# Nanobody recognition of a PaaI family thioesterase

Target, a PaaI family thioesterase from Acuticoccus: MDAGKVMDDGWTALSGQGYMDWVGPLLMRTLPDGDVRYAMRVEERHLNGFGIVHGGAIMTFLDHAIGVYGSRTHDAPGQATINLNVSFVEGVMAGSLLEAEIEVVRTTRSVIFLRGTARVGDTVVATADGVWKIRRPRS

Starting nanobody, numbered sequentially: QVQLVESGGGLVQAGGSLRLSCAASGSISRYIRMGWYRQAPGKQRELVAAIWKDGLIIYADSVKGRFTLSRDNAKNTVYLQMNSLKPEDTAVYYCNVKREGSYWGQGTQVTVSS

Predicted structure:
Amino acid sequence: MDAGKVMDDGWTALSGQGYMDWVGPLLMRTLPDGDVRYAMRVEERHLNGFGIVHGGAIMTFLDHAIGVYGSRTHDAPGQATINLNVSFVEGVMAGSLLEAEIEVVRTTRSVIFLRGTARVGDTVVATADGVWKIRRPRS
Amino acid sequence: QVQLVESGGGLVQAGGSLRLSCAASGSISRYIRMGWYRQAPGKQRELVAAIWKDGLIIYADSVKGRFTLSRDNAKNTVYLQMNSLKPEDTAVYYCNVKREGSYWGQGTQVTVSS
Repeated sequence: MDAGKVMDDGWTALSGQGYMDWVGPLLMRTLPDGDVRYAMRVEERHLNGFGIVHGGAIMTFLDHAIGVYGSRTHDAPGQATINLNVSFVEGVMAGSLLEAEIEVVRTTRSVIFLRGTARVGDTVVATADGVWKIRRPRS
Repeated sequence: QVQLVESGGGLVQAGGSLRLSCAASGSISRYIRMGWYRQAPGKQRELVAAIWKDGLIIYADSVKGRFTLSRDNAKNTVYLQMNSLKPEDTAVYYCNVKREGSYWGQGTQVTVSS
């Protein structure tokens, strides 16, 4: 019935996120001011052959979290990724809560520029920036 | 610029029901998110339920299964059906809409007596 368990501090596991469901689940938290936060719980299945989180899993998380952040906080519906640049700063261990801090750099009619920082606690583990195409319904 | 008209609050006995309504000016299709927050005395404002433009609906765990959020685009209105009310649901309930910024209603008191 309910897919996710509430983790520390009120995280809600989302479903129906397509490919992200296979990597995730994506966790979402709404702040008192109405802003949103995204996270992912890292498990053994996310690890590479060296025992740290696979860069592909981090990229999937950031691509999805940053993209939906744009559509859920700004007038940027239905985005498709044009560009995502990721720098991997620190290895991530199983059991970690990988949290994205996301900033909208600029929204135009047709594209949204975003950046994100992935953290485990206070430690930056990856950074990202990118451009998403906005897809507007005809009206 | 966005005007929100809230209604439906009041006093109700535990186990009862209330339906909150929030009518928004302009077209509801331009809103990124609509929903309800609540604030009890001495507590932080918390999300109760929200619906995003892409159809995602989130409920606070404490109200899941008891509250239902729905949207009527023709009336530019979002509704919160509150069933099986508990004294812990007592709070001021705020309509919230997100467009280019965040807009809040004036709040409506819901009081649930035991």

All structures and binding effects described here were computed rather than measured.

Design 1. The binder's CDR2 was mutated from L to Q at position 56, where leucine had rested against target L14, M28 and R72. Relative to the starting design, the mutation was predicted to strongly disfavor complex formation. No reliable binding pose emerged, perhaps because a polar amide suited this largely nonpolar patch poorly.

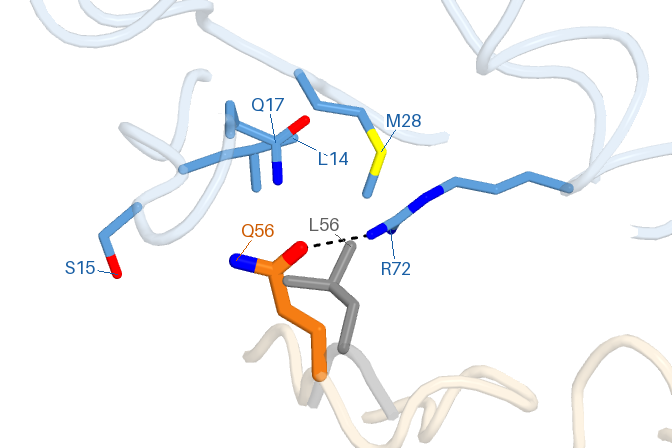
L to Q at position 56 near target L14, M28 and R72, with the old side chain gray, the new one orange and target residues blue. Only one of the repeated predictions is pictured each time, with dashes for its possible hydrogen bonds; a bond that most other predictions lack is treated as absent in the text.

Design 2. In CDR1, R to L at position 33 replaced an arginine hydrogen-bonded to the backbone of target G34. The computed result was much weaker binding. The nanobody could not be placed with confidence. Leucine's side chain cannot form that bond, and apparently nothing compensated.

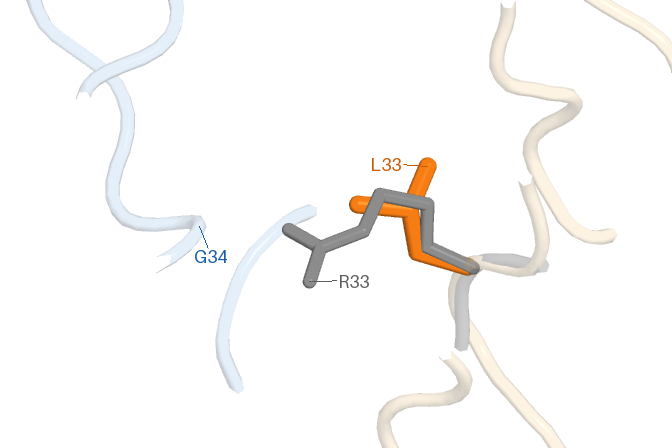
R to L at position 33 beside target G34, overlaid on the earlier pose.

Design 3. I to H at position 32 accompanied W to H at position 52. Binder I32 had lain along target residues R72 to D75, while W52 had touched target M28 and R72 and hydrogen-bonded to the latter's backbone. The modelled interaction lost much of its strength. No dependable pose remained, and either histidine could have been responsible.

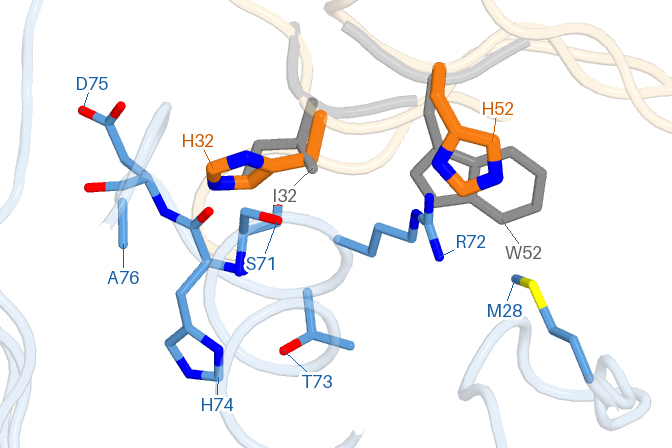
Histidines at positions 32 and 52 near target M28 and R72 to D75, overlaid on the earlier pose.

Design 4. I to Y at position 32, facing target R72 to D75, came with K to N at position 53, where lysine had grazed target D75 and P77. The pair was predicted to be sharply affinity-reducing. The pose was uncertain, though tyrosine may have been too bulky.

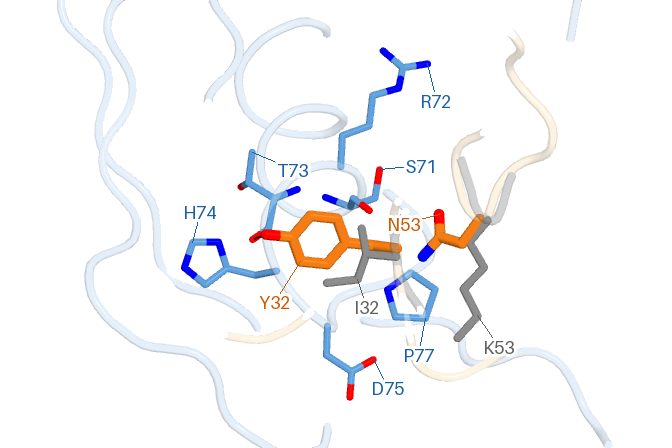
I to Y at position 32 and K to N at position 53, near target R72, D75 and P77.

Design 5. I to Y at position 32 was next paired with D to L at position 54, whose aspartate had formed a salt bridge with target R72. The predicted binding verdict was strongly unfavorable. No convincing complex emerged, possibly through added bulk, lost charge pairing or both.

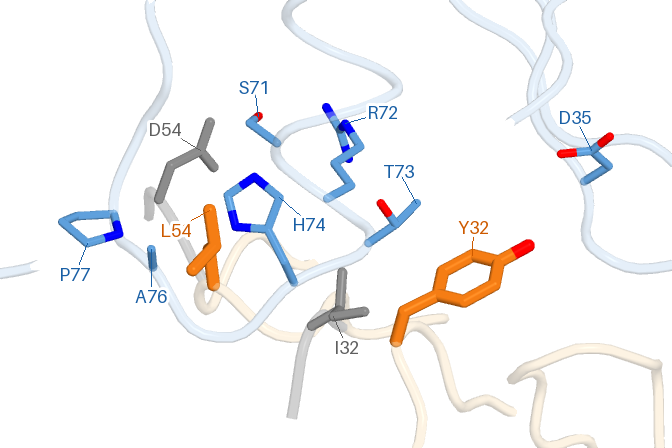
I to Y at position 32 and D to L at position 54, near target R72, T73 and H74.

Design 6. I to L at position 57 in CDR2 joined S to N at position 102 in CDR3. The isoleucine had lacked steady target contact, and the serine had brushed target D33. With these mutations, predicted binding appeared enhanced, and both were carried forward. Binder L57 met target M1, N102 skimmed target D33 and G34, and binder W104 settled against D33. The added packing probably helped, although neither mutation was tested alone.

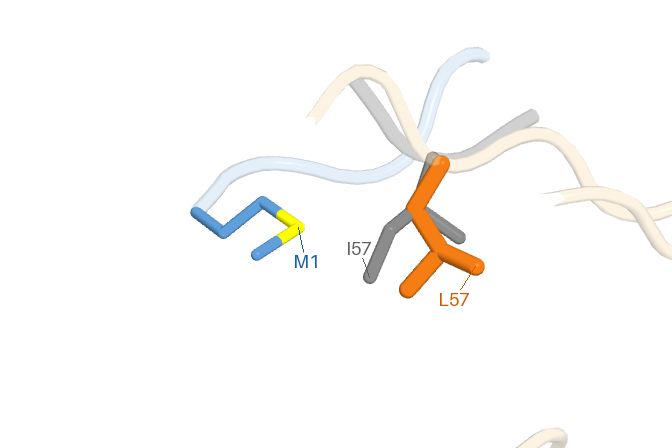
I to L at position 57 beside target M1.

Design 7. R to N at position 33 and D to E at position 54 altered the residues bonded to target G34 and R72, respectively. Relative to the best design so far, they were predicted to heavily disfavor complex formation. No reliable pose was found. Asparagine may have been too short for its partner, or glutamate too long despite retaining the charge.

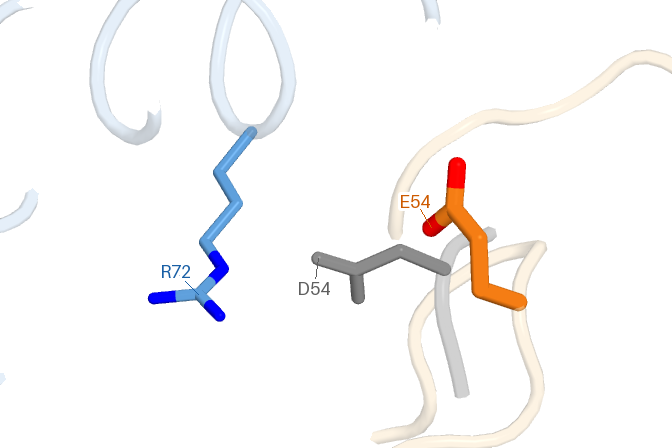
D to E at position 54 beside target R72, overlaid on the earlier pose.

Design 8. R to W at position 33 and L to V at position 57 changed the contacts with target G34 and M1. Computed binding was far weaker. The pose was unresolved, but a large ring might have fitted poorly against the target's G34 loop.

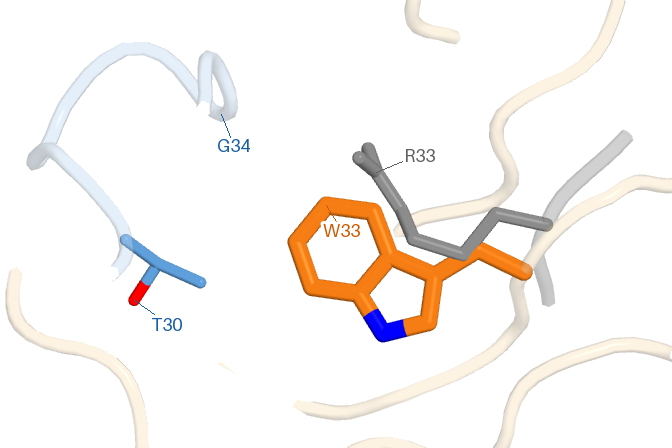
R to W at position 33 near target T30 and G34.

Design 9. L to Y at position 56 came with L to N at position 57. The first leucine had touched target L14 and R72, the second target M1. The modelled interaction lost strength against the best design so far. Binder Y56 kept both partners, but N57 had no steady contact and R33 stopped packing against target G34. These losses plausibly contributed.

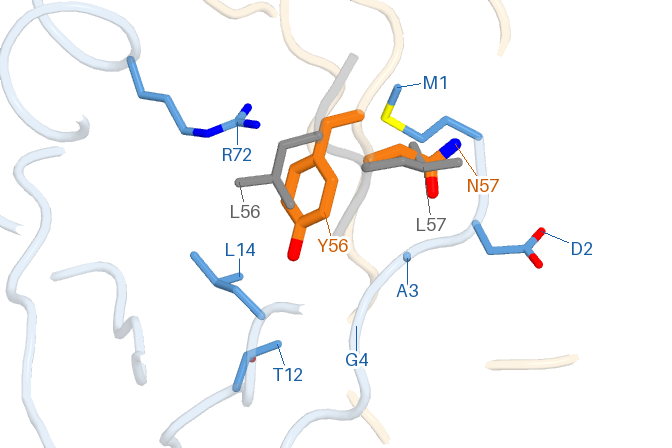
L to Y at position 56 and L to N at position 57, near target M1, L14 and R72.

Design 10. I to N at position 32, against target R72 to D75, was combined with G to I at position 55, where glycine had just reached target M1. The prediction marked them as severely affinity-reducing. The nanobody found no clear placement. Asparagine may have packed poorly, or replacing glycine may have strained CDR2.

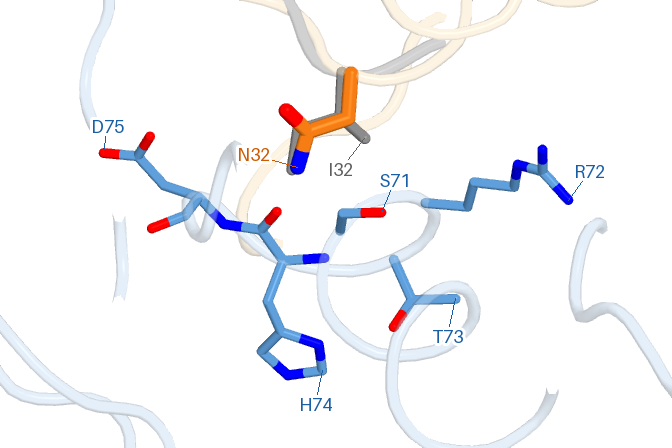
I to N at position 32 near target S71 to D75, overlaid on the earlier pose.

Design 11. I to S at position 32 and W to L at position 52 shrank two side chains that had shared target R72, with the tryptophan also touching target M28. The computed verdict on binding was highly unfavorable. No trustworthy pose resulted, perhaps because packing surface and tryptophan's hydrogen bond donor were removed together.

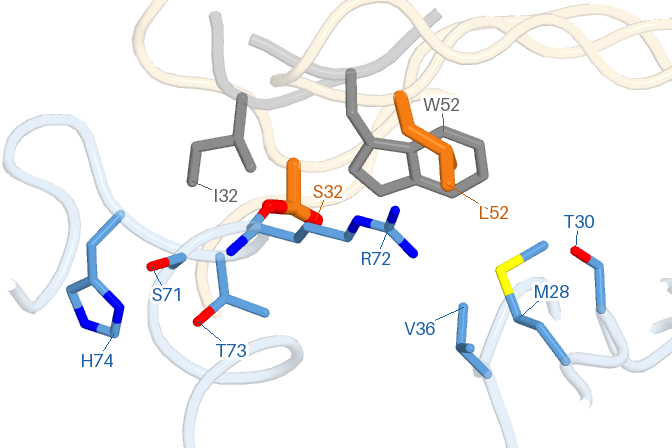
I to S at position 32 and W to L at position 52, near target M28 and R72.

Design 12. I to H at position 32, along target R72 to D75, was joined by D to V at position 54, the salt-bridge partner of R72. In their presence, predicted binding appeared greatly diminished. The pose was again uncertain, and the lost negative charge was one possible cause.

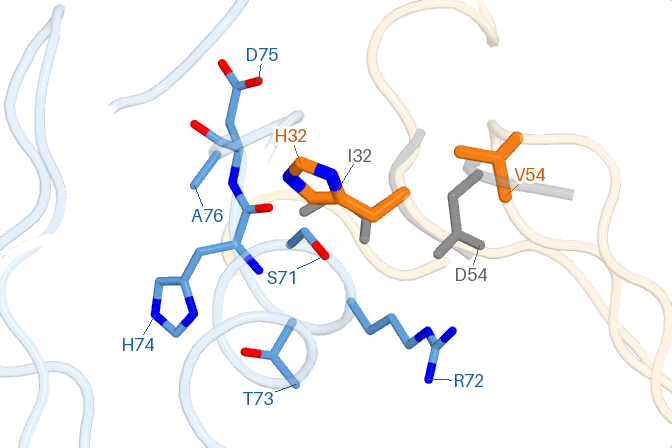
I to H at position 32 and D to V at position 54 near target R72 to D75, overlaid on the earlier pose.

Design 13. I to L at position 58 changed a CDR2 residue that by then only brushed target T12. Relative to the best design so far, the mutation was predicted to favor complex formation, and it was kept. Leucine packed against T12, suggesting that branching farther from the backbone fitted this target strand better.

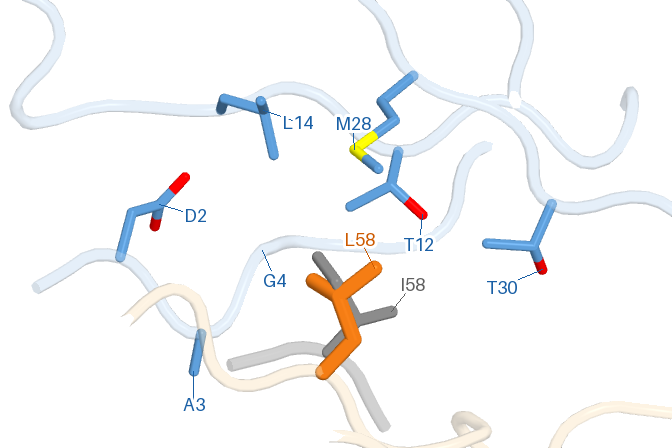
I to L at position 58 near target T12, L14 and M28.

Design 14. I to T at position 32 accompanied L to I at position 56. Binder I32 had touched target R72, T73 and H74, and L56 had touched target M28 and R72. The calculation gave weaker binding. T32 retained R72 and H74, while I56 only grazed target Q17 and R72. Reduced packing may have outweighed new contacts from binder E100 and N102 to target H74 and G34.

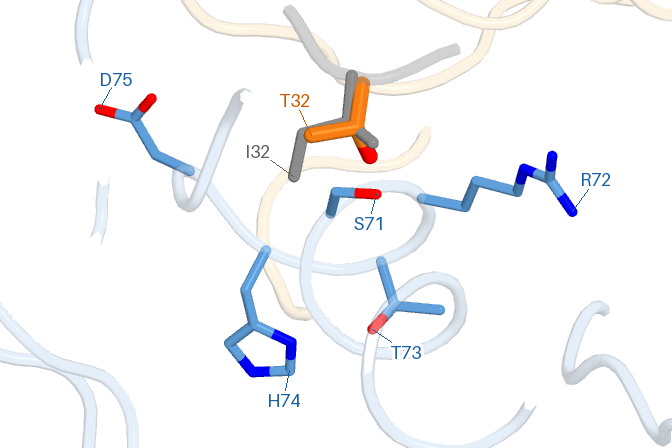
I to T at position 32 near target S71 to D75.

Design 15. I to T at position 32 returned with R to S at position 33, replacing residues that had engaged target R72 to H74 and G34. The modelled interaction gained strength, and both mutations were retained. T32 hydrogen-bonded to the backbone of target R72, while S33 made no steady contact. Binder Y37 now touched target G34, binder K98 traded packing against target T73 for a bond to G34's backbone, and binder E100 bonded backbone to backbone with T73. The small serine may have let its neighbors take over arginine's role.

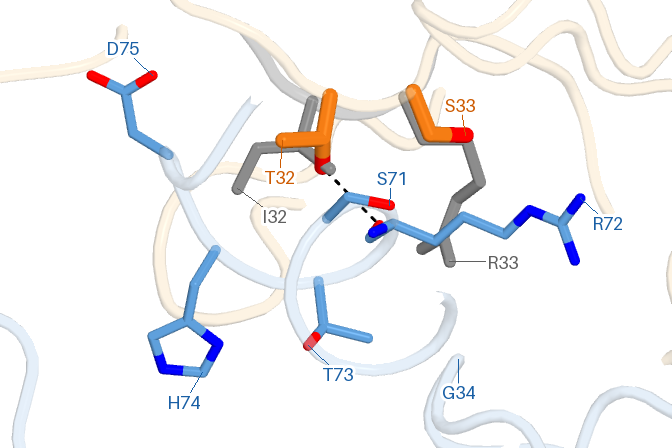
I to T at position 32 and R to S at position 33, near target G34, R72 and H74.

Design 16. M to L at position 34, a CDR1 site without steady target contact, came with L to I at position 56, where leucine had touched target L14, M28 and R72. The pair was predicted to be affinity-enhancing and was kept. Binder L34 still lacked steady contact, while I56 lay against L14 and R72. Binder Y37 gained packing and a hydrogen bond with target T30, and L58 regained target T12. The contrast with design 14 suggested that isoleucine's fit depended on its surroundings.

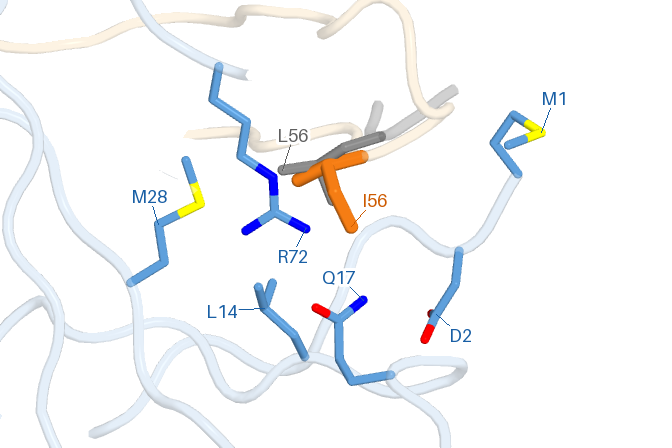
L to I at position 56 near target L14, M28 and R72.

Design 16 was the best overall, with a confidently modelled interface and far better predicted binding than the start. It carried T32, S33, L34, I56, L57, L58 and N102.

Final sequence: QVQLVESGGGLVQAGGSLRLSCAASGSISRYTSLGWYRQAPGKQRELVAAIWKDGILLYADSVKGRFTLSRDNAKNTVYLQMNSLKPEDTAVYYCNVKREGNYWGQGTQVTVSS

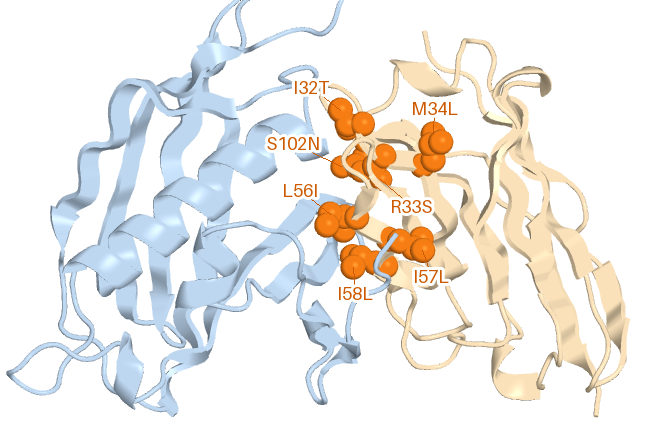
The final complex, with the target pale blue, the binder pale orange and side chains differing from the start as orange spheres.

The predictions favored a binder that surrounded target R72 with tryptophan at 52, aspartate at 54, a small hydrogen-bonding threonine at 32 paired with serine at 33, and an aliphatic side chain at 56. Leucines at 57 and 58 suited the target's N-terminus and its T12 and M28 surface. Binder Y37, R45, K98, N102 and W104 held the target stretch from T30 to G34 through packing and hydrogen bonds, while binder R99 formed a salt bridge with target D75.

The predictions disfavored glutamine at 56 and leucine at 33. They also disfavored every design that replaced W52 or D54, or put histidine, tyrosine, asparagine or serine at 32, although those mutations were only tested alongside others.